# Redesigning a minibinder against a Leptospira histidine kinase

The target is a histidine kinase from Leptospira.

Target sequence: MSVKDILKDKASSVLSIEEDRNVLEATQMMVGAKVGSLIVTFQGKLVGIFTERDLMRVVAKDHANLDKIKLKDVMTTQLTVAGPEEDVDDILNNMITKRFRHMPVLDGDKIIGLISIGDAVKTKLTRTQAEMSILREYMYGPH

Starting binder sequence: QPSAIDLIIKFLEWALEDLEEIRRLLARGERRRRFSPSGSKHGKVFDDVVLDDRELIRLVLRKLRKIESS

Modelled complex:
Amino acid sequence: MSVKDILKDKASSVLSIEEDRNVLEATQMMVGAKVGSLIVTFQGKLVGIFTERDLMRVVAKDHANLDKIKLKDVMTTQLTVAGPEEDVDDILNNMITKRFRHMPVLDGDKIIGLISIGDAVKTKLTRTQAEMSILREYMYGPH
Amino acid sequence: QPSAIDLIIKFLEWALEDLEEIRRLLARGERRRRFSPSGSKHGKVFDDVVLDDRELIRLVLRKLRKIESS
């Protein structure tokens, strides 16, 4: 079970925003798409992510000026990045031990997704339930 | 037309429900597998991370709702 399985299961496009856009624009995107984070880009390249935690920090400091605060000034830039073939259990262990809930996915230089801990957990539970159903049918079916 | 505060409240209410769903899923996964239920604290570490963010969201929501109603 790999990161590619998570990306397939969530079946969503890569949501990104340029670093010179503001926090209000990012929040509007996050609400509309029901996502907890966005990839932040500069000239098509990954430069950071903007997360729920980043938004809470901004709001606590200055809730009135979200339209004047640029993403590049408040985004998360210390990133752990995933490859498409990485094991889901390793991804979950990274998120837990390093205490983050969102991880960009790169295939070489190409941004192919952004996964959350919720996405990874849902994939693991859904596929484990399917595997148990297949085993039960094999064990007790008319074979 | 919704204000910026209304938008932030809407997002944070959604984020709170999402974190609660993650917590419920993690509890279900631990119950169904023996990867760490008997001798590990991994489940408690999951809860600690999710609980901290939920508490912060609730605090921020309380402040924003007071501002909106004043």
């Amino acid at each position: 079970m790999s990161v590619k399985d998570i990306l397939k299961d969530k079946a969503s496009s890569v949501l990104s925003i340029e670093e010179d856009r503001n926090v209000l624009e990012a929040t509007q995107m996050m609400v509309g798409a029901k996502v907890g984070s966005l990839i932040v880009t500069f000239q098509g390249k990954l430069v950071g992510i903007f997360t729920e935690r980043d938004l809470m920090r901004v709001v606590a400091k200055d809730h009135a000026n979200l339209d004047k605060i640029k993403l590049k000034d408040v985004m998360t830039t210390q990133l752990t990045v995933a490859g498409p073939e990485e094991d889901v259990d390793d991804i979950l262990n990274n998120m837990i031990t390093k205490r983050f809930r969102h991880m960009p996915v790169l295939d070489g230089d190409k941004i192919i997704g952004l996964i959350s801990i919720g996405d990874a957990v849902k994939t693991k539970l859904t596929r484990t339930q399917a595997e148990m159903s297949i085993l039960r049918e094999y064990m007790y079916g008319p074979h | 037309q919704p204000s910026a505060i209304d938008l932030i409240i809407k997002f944070l209410e959604w984020a709170l429900e999402d974190l609660e769903e993650i917590r419920r899923l993690l509890a279900r996964g631990e119950r169904r597998r023996r990867f760490s239920p008997s001798g590990s604290k991994h489940g408690k570490v999951f809860d600690d991370v999710v609980l901290d963010d939920r508490e912060l969201i609730r605090l921020v929501l309380r402040k924003l709702r007071k501002i909106e109603s004043s």

All structures and binding effects described here are predicted by computation, and none is measured in the laboratory.

## Trial 1: G29L

The starting binder, our first template, receives G29L, and predicted binding is much stronger. Glycine 29, in the binder's first helix, only grazes target L125, whereas leucine rests against target V121, K124 and L125. It probably helps by covering exposed nonpolar surface, and leucine also favors a helix more than glycine does. This design becomes the template.

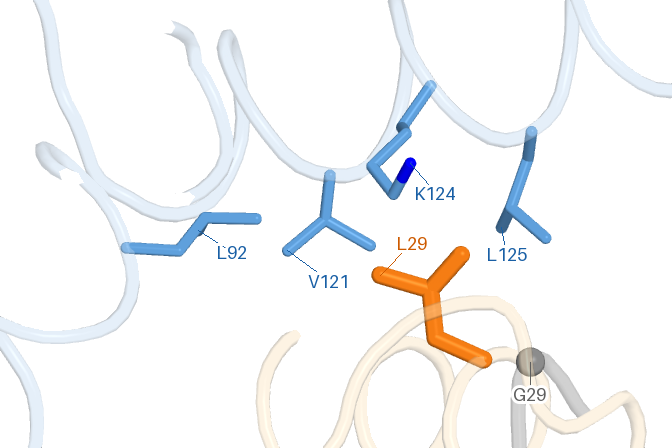
G29L, with the old residue in gray, the new side chain in orange, and target L92, V121, K124 and L125 in blue. Each close-up shows one of several predicted models, with close polar atoms joined by dashes; a bond that most other predictions lack is treated as absent in the text.

## Trial 2: V45L

V45L is predicted to be neutral. In the binder's second helix, valine and leucine both lie against target I96, so the extra carbon finds no new partner. The template keeps valine.

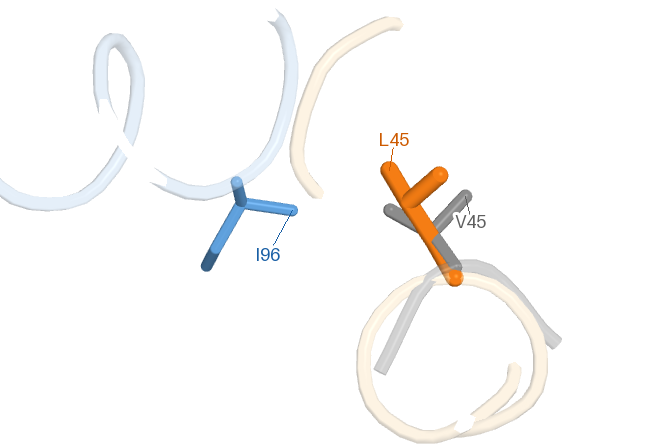
V45L beside target I96.

## Trial 3: L25D and I67L

Together, L25D and I67L leave predicted binding about the same, and neither is kept. In the first helix, binder D25 retains leucine's contact with target V121 and forms a salt bridge with target K122, which may offset the cost of placing a charge near nonpolar surface. Late in the second helix, binder L67 meets target H63 as isoleucine does.

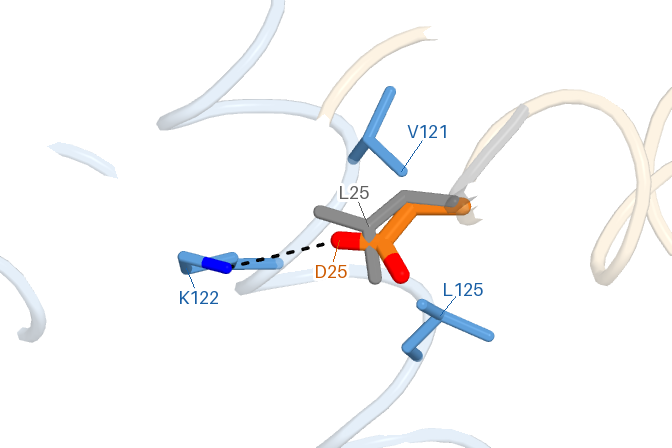
L25D with target V121, K122 and L125.

## Trial 4: K10M and R34Q

The pair K10M and R34Q is predicted to be neutral. Methionine loosens the first helix's contact with target V31. In the binder's loop, Q34 preserves a backbone hydrogen bond to target K124 and adds a hydrogen bond to target T128. These changes may be minor or may cancel, and the template stands.

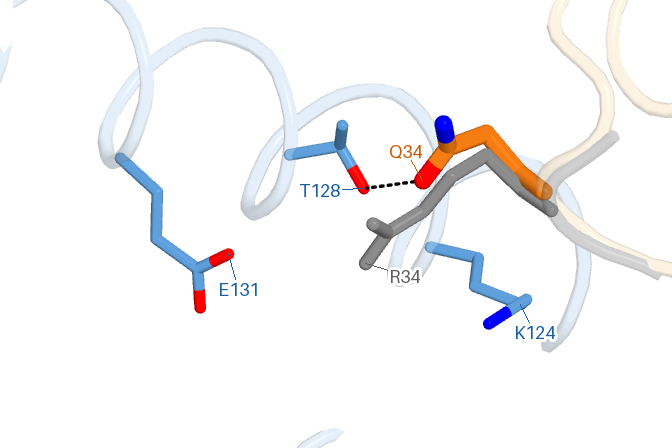
R34Q near target K124, T128 and E131.

## Trial 5: V49E and L56E

V49E and L56E, both in the second helix, are predicted to stabilize the complex. Binder V49 touches target I96 and makes a backbone hydrogen bond to target R101. E49 instead leans on target R99, while binder V50 takes over valine's former contacts. Binder E56 stays against target M56.

Glutamates plausibly suit this arginine-rich part of the target, but neither mutation is tested alone, so neither can take the credit. Both enter the template.

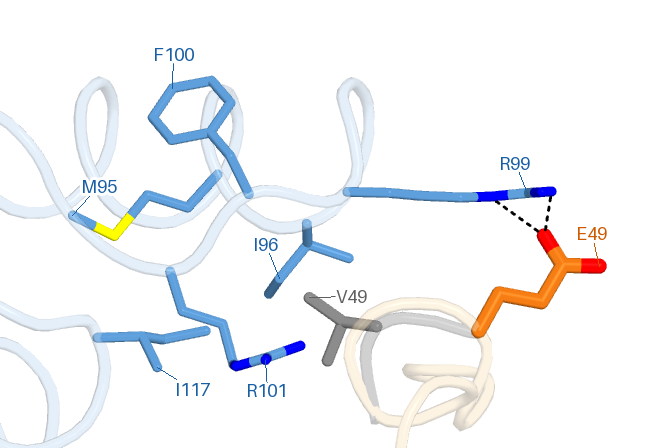
V49E among target I96, R99, R101 and their neighbors.

## Trial 6: A4P, H42D and F46M

With A4P, H42D and F46M, predicted binding is essentially unchanged. Binder position 4 only brushes target L24 before and after, and position 42 has no lasting partner. Binder M46 engages target I96 more fully than phenylalanine does, without a net gain. None is carried forward.

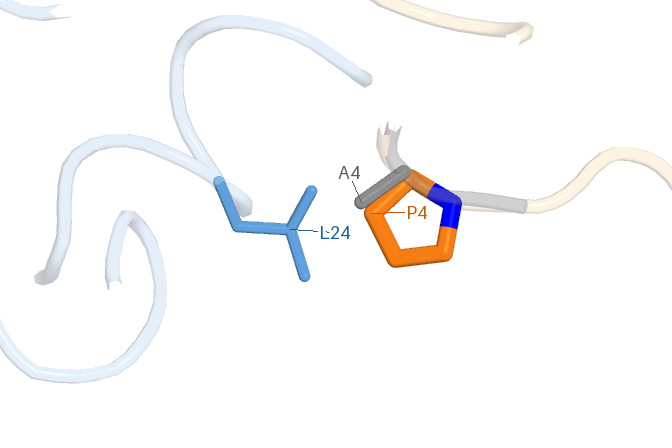
A4P next to target L24.

## Trial 7: R32S and F46M

Combining R32S with F46M is predicted to be deleterious, so the template stays. At the end of the first helix, serine loses arginine's faint contact with target Q129, while binder M46 reaches target I96 and I117. Binder E49 gains a salt bridge to target R53, but binder V50 loses its hold on target I96, R99 and R101.

Because F46M is tolerated in trial 6, suspicion falls on serine, a short residue that supports helices poorly, though the combination could also be responsible.

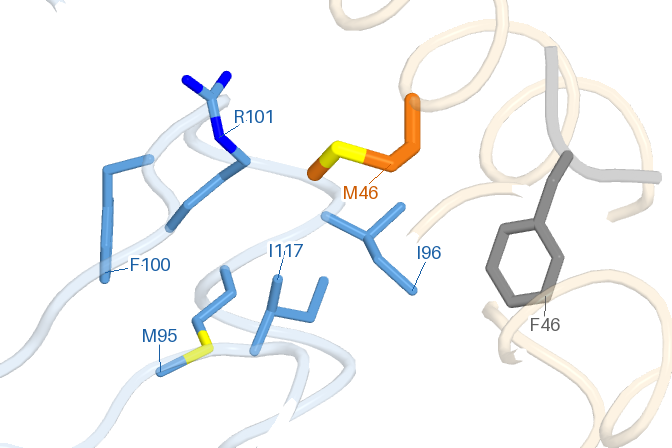
F46M near target I96, R101 and I117, with the old binder overlaid on the new pose.

## Trial 8: R32M, G39M and G43V

R32M, G39M and G43V arrive together, and predicted binding is stronger. Binder M32 settles against target T128, replacing arginine's glancing contacts with target L125 and Q129. Neither glycine in the second helix has a steady partner, but M39 now covers target N93, I96 and T97, and V43 also meets I96.

Elsewhere, binder R34 gains a salt bridge to target E131. Binder V50 loses the same contacts as in trial 7, so they appear dispensable. Burying the surface around target I96 and steadying the helix are likely reasons for the gain, although the individual contributions are unresolved. All three mutations join the template.

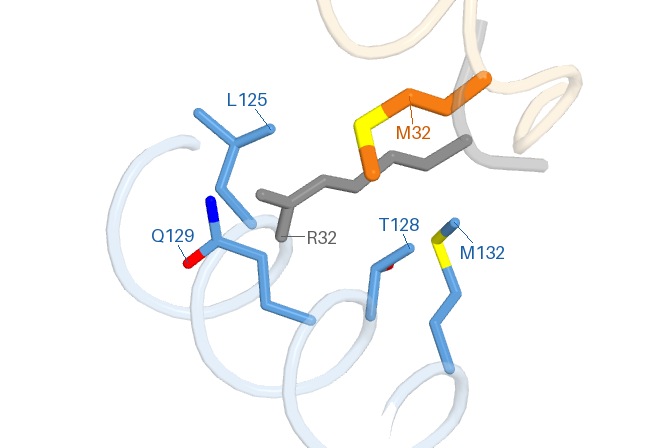
R32M with target L125, T128, Q129 and M132.

## Trial 9: I8V

I8V has no appreciable effect on predicted binding. In the first helix, isoleucine touches target V59 and L66, while the shorter valine reaches only V59. The L66 contact therefore seems to contribute little. The template retains isoleucine.

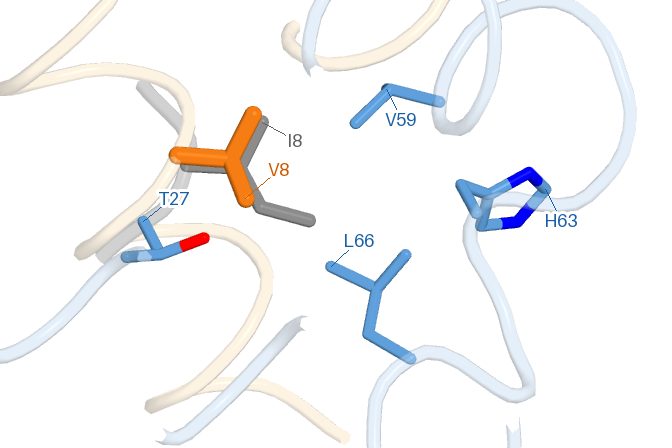
I8V amid target T27, V59, H63 and L66.

## Trial 10: R34A and H42D

R34A and H42D are jointly predicted to be neutral and are not adopted. Alanine gives up the salt bridge to target E131 and most of the contact with T128, while binder D42 stays on target T97. The salt bridge appears nonessential, perhaps because water competes well for exposed charges.

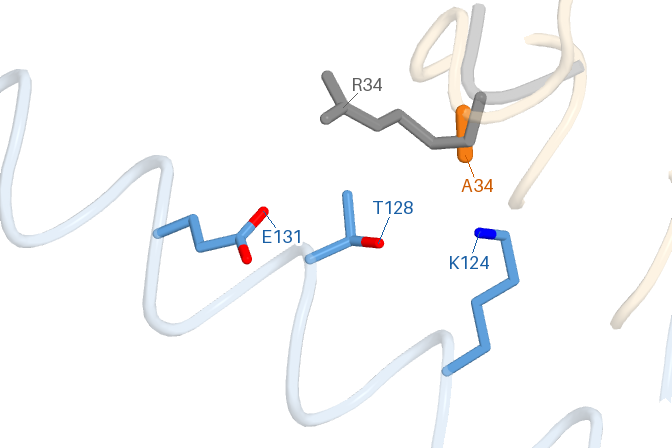
R34A beside target K124, T128 and E131.

## Trial 11: Q1F

After Q1F, predicted binding is about the same. Neither glutamine nor phenylalanine at the binder's N-terminus holds a steady contact, so the ring apparently has no target surface to bury. The template is unchanged.

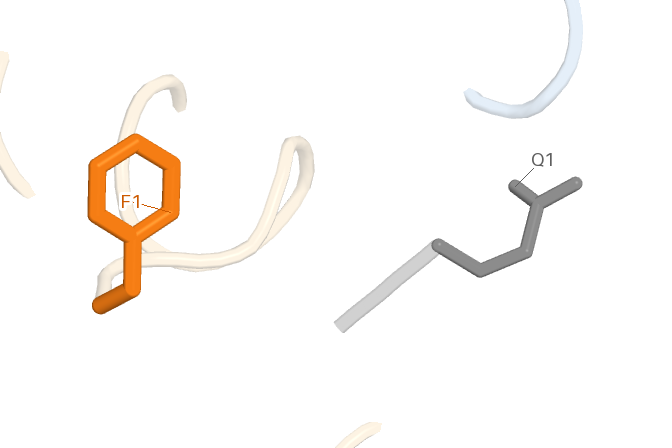
Q1F, with the old binder overlaid on the new pose and no target residue near enough to draw.

## Trial 12: Q1F, V50W and I67F

The set Q1F, V50W and I67F is predicted to destabilize the complex greatly and is discarded. Binder F1 remains free of the target, W50 loses valine's slight contact with target R101, and F67 only skims target H63, where isoleucine sits closely. Binder F35 also comes away from target L92 and I96.

Since Q1F alone is neutral, the likelier cause is aromatic bulk at position 50, 67 or both, which may disturb how the second helix and adjoining loop sit.

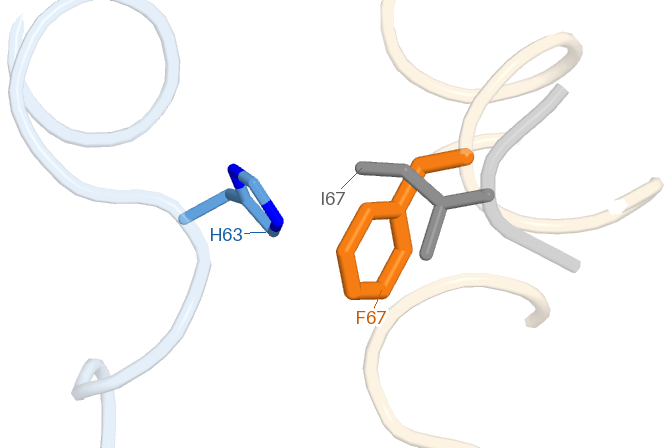
I67F next to target H63.

## Trial 13: Q1N and R34N

Q1N with R34N is predicted to be neutral. The binder's terminus still has no partner, and N34 trades arginine's contacts with target T128 and E131 for a light touch on K124. As in trial 10, the salt bridge seems optional. Neither mutation is kept.

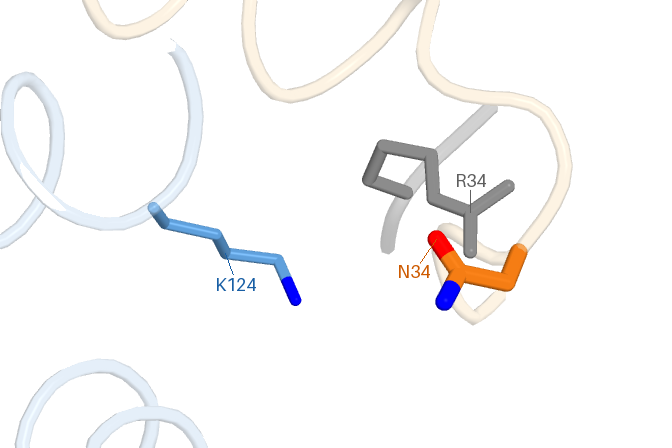
R34N near target K124, with the old binder overlaid on the new pose.

## Trial 14: A15H, I22L and K63F

Introducing A15H, I22L and K63F makes little difference to predicted binding. In the first helix, binder H15 reaches target E52, which alanine does not, and L22 preserves the contact with target I117. In the second, binder F63 lies against target H63 instead of grazing A60. Binder L19 and V60 lose their respective contacts with target R101 and A60, possibly offsetting these gains. The template stands.

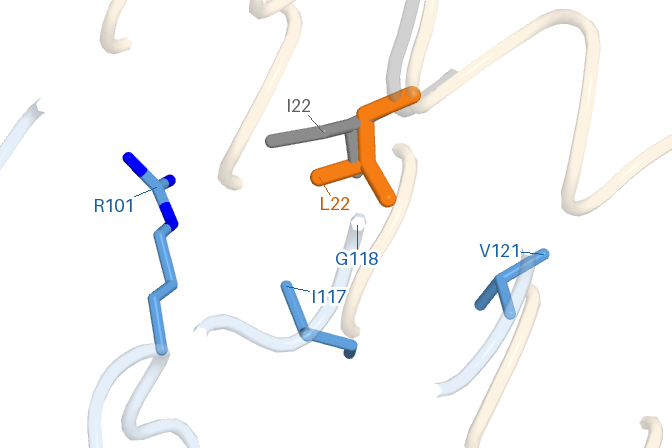
I22L with target R101, I117, G118 and V121.

## Trial 15: L7R and F46Y

With L7R and F46Y, predicted binding is weaker, and both are dropped. Binder L7 spans target T27, Q28 and V31, whereas arginine holds only Q28. Binder Y46 keeps target I96, R99 and I117 and hydrogen-bonds to the backbone of target F100, but loses R101.

A charged side chain may suit the patch around target V31 poorly, and tyrosine's hydrogen bond may not repay the cost of removing its hydroxyl from water. Either could explain the loss.

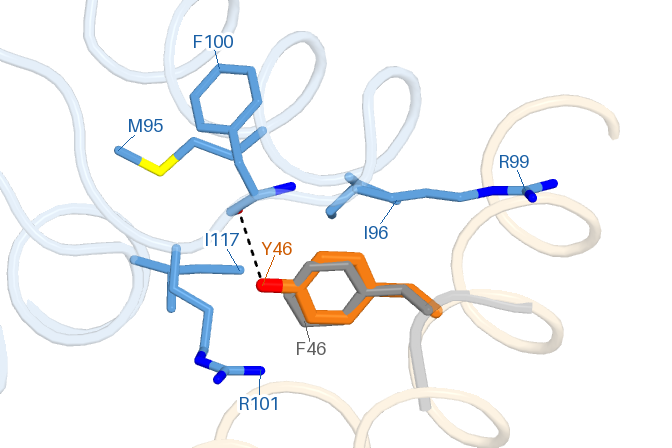
F46Y among target I96, R99, F100, R101 and I117.

## Trial 16: L25W, F46M and K63M

L25W, F46M and K63M are together predicted to be strongly deleterious, leaving the template as it is. Binder W25 meets target V121, K122 and L125 just as leucine does, and position 63 remains peripheral. Binder positions 46 and 19 both lose target R101, and binder L26 loses target V121.

The contacts do not fully explain so large a drop. Tryptophan may crowd its neighbors, or F46M, tolerated in trial 6, may cost more now that the template's phenylalanine is more closely engaged.

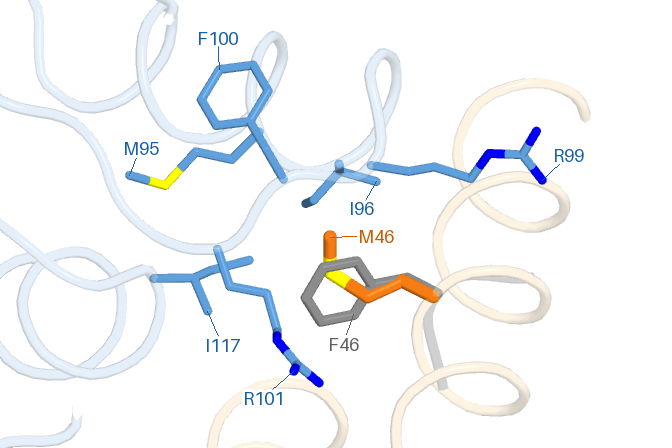
F46M with target I96, R99, R101 and I117.

## Trial 17: L7F, W14Y and R34Q

The combination of L7F, W14Y and R34Q is predicted to be neutral and is not retained. Binder F7 keeps target Q28 and V31 but loses T27. Binder Y14 touches only target V35, where tryptophan also covers K34 and G36. Binder Q34 exchanges the salt bridge for a hydrogen bond to target T128. Comparison with trial 15 suggests, without proving, that position 7 benefits from a nonpolar side chain reaching target V31.

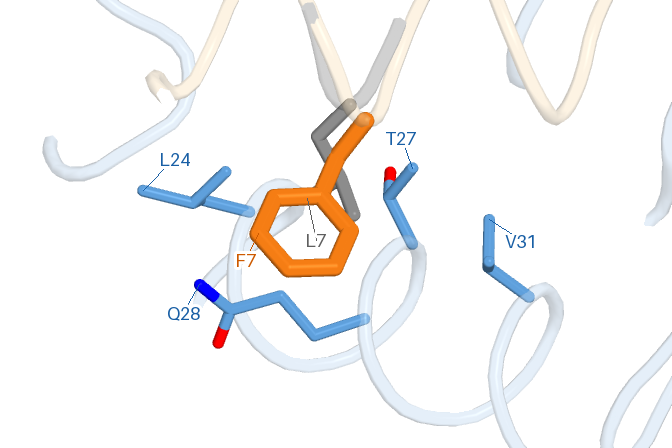
L7F beside target L24, T27, Q28 and V31.

## Trial 18: E21K, L26Q and R34Y

E21K, L26Q and R34Y are predicted to destabilize the complex and are set aside. Binder K21 loses glutamate's faint contact with target K122, Q26 loosens leucine's contact with target V121, and Y34 has no steady partner. The binder shifts, with its L25 leaving target K122 and L125.

Other replacements at position 34 are tolerated, so the missing salt bridge is unlikely to be the whole cause. Repulsion from target K122, a polar group beside target V121 or tyrosine's bulk could each contribute.

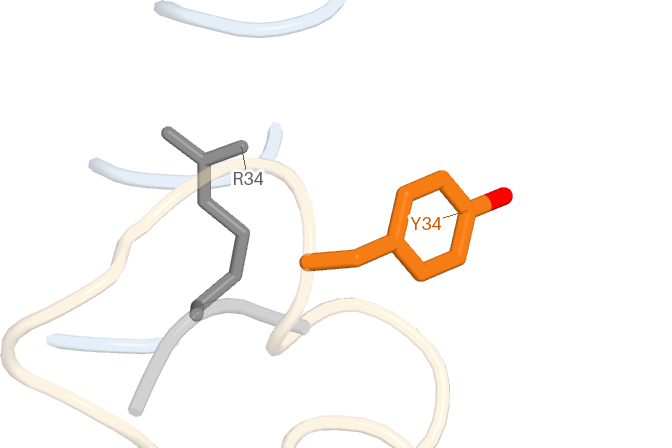
R34Y, with the old binder overlaid on the new pose and no target residue within drawing range.

## The final design

The best design is the template from trial 8, carrying G29L, R32M, G39M, G43V, V49E and L56E. Its predicted binding is much stronger than that of the starting binder, and its interface is modelled with confidence.

Final binder sequence: QPSAIDLIIKFLEWALEDLEEIRRLLARLERMRRFSPSMSKHVKVFDDEVLDDREEIRLVLRKLRKIESS

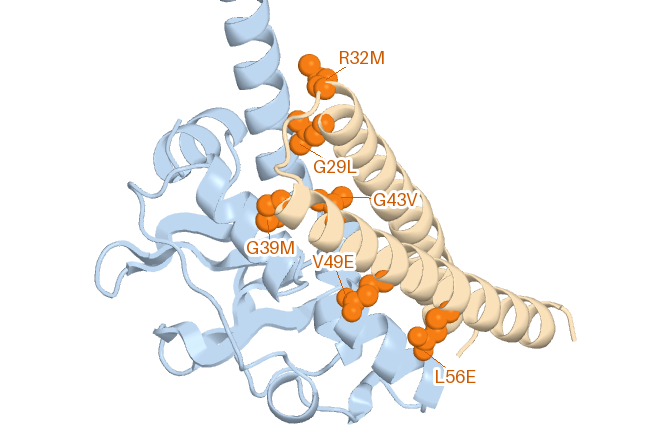
The final complex, with the target in pale blue, the binder in pale orange, and side chains that differ from the start as orange spheres.

## What this target wants from a binder

The predictions favor nonpolar side chains in place of helical glycines that face the target. The clearest case is binder L29, which joins L25 and L26 on the surface around target V121 and L125. Binder F35, M39, V43 and F46 cover a second patch around target I96, and binder M32 reaches target T128, though support for these mutations comes only as a group.

Binder L7, F11 and W14 provide nonpolar cover around target V31 and V35, with some latitude at positions 7 and 14. Acidic residues appear to suit the target's arginines: in the final model, binder E49 forms salt bridges with target R53 and R99, and binder D53 with target R53 and R101. Binder F11, F35 and D53 are never mutated, so their importance is inferred from contacts alone.

The changes tried at binder positions 1 and 34 bring no predicted gain. The predictions disfavor combinations that put large aromatics at 25, 50 or 67, positive charge at 7 or 21, glutamine at 26 or serine at 32, and they lean toward keeping phenylalanine at 46. Each of these cautions rests on mutations made together, so none is established for a single residue.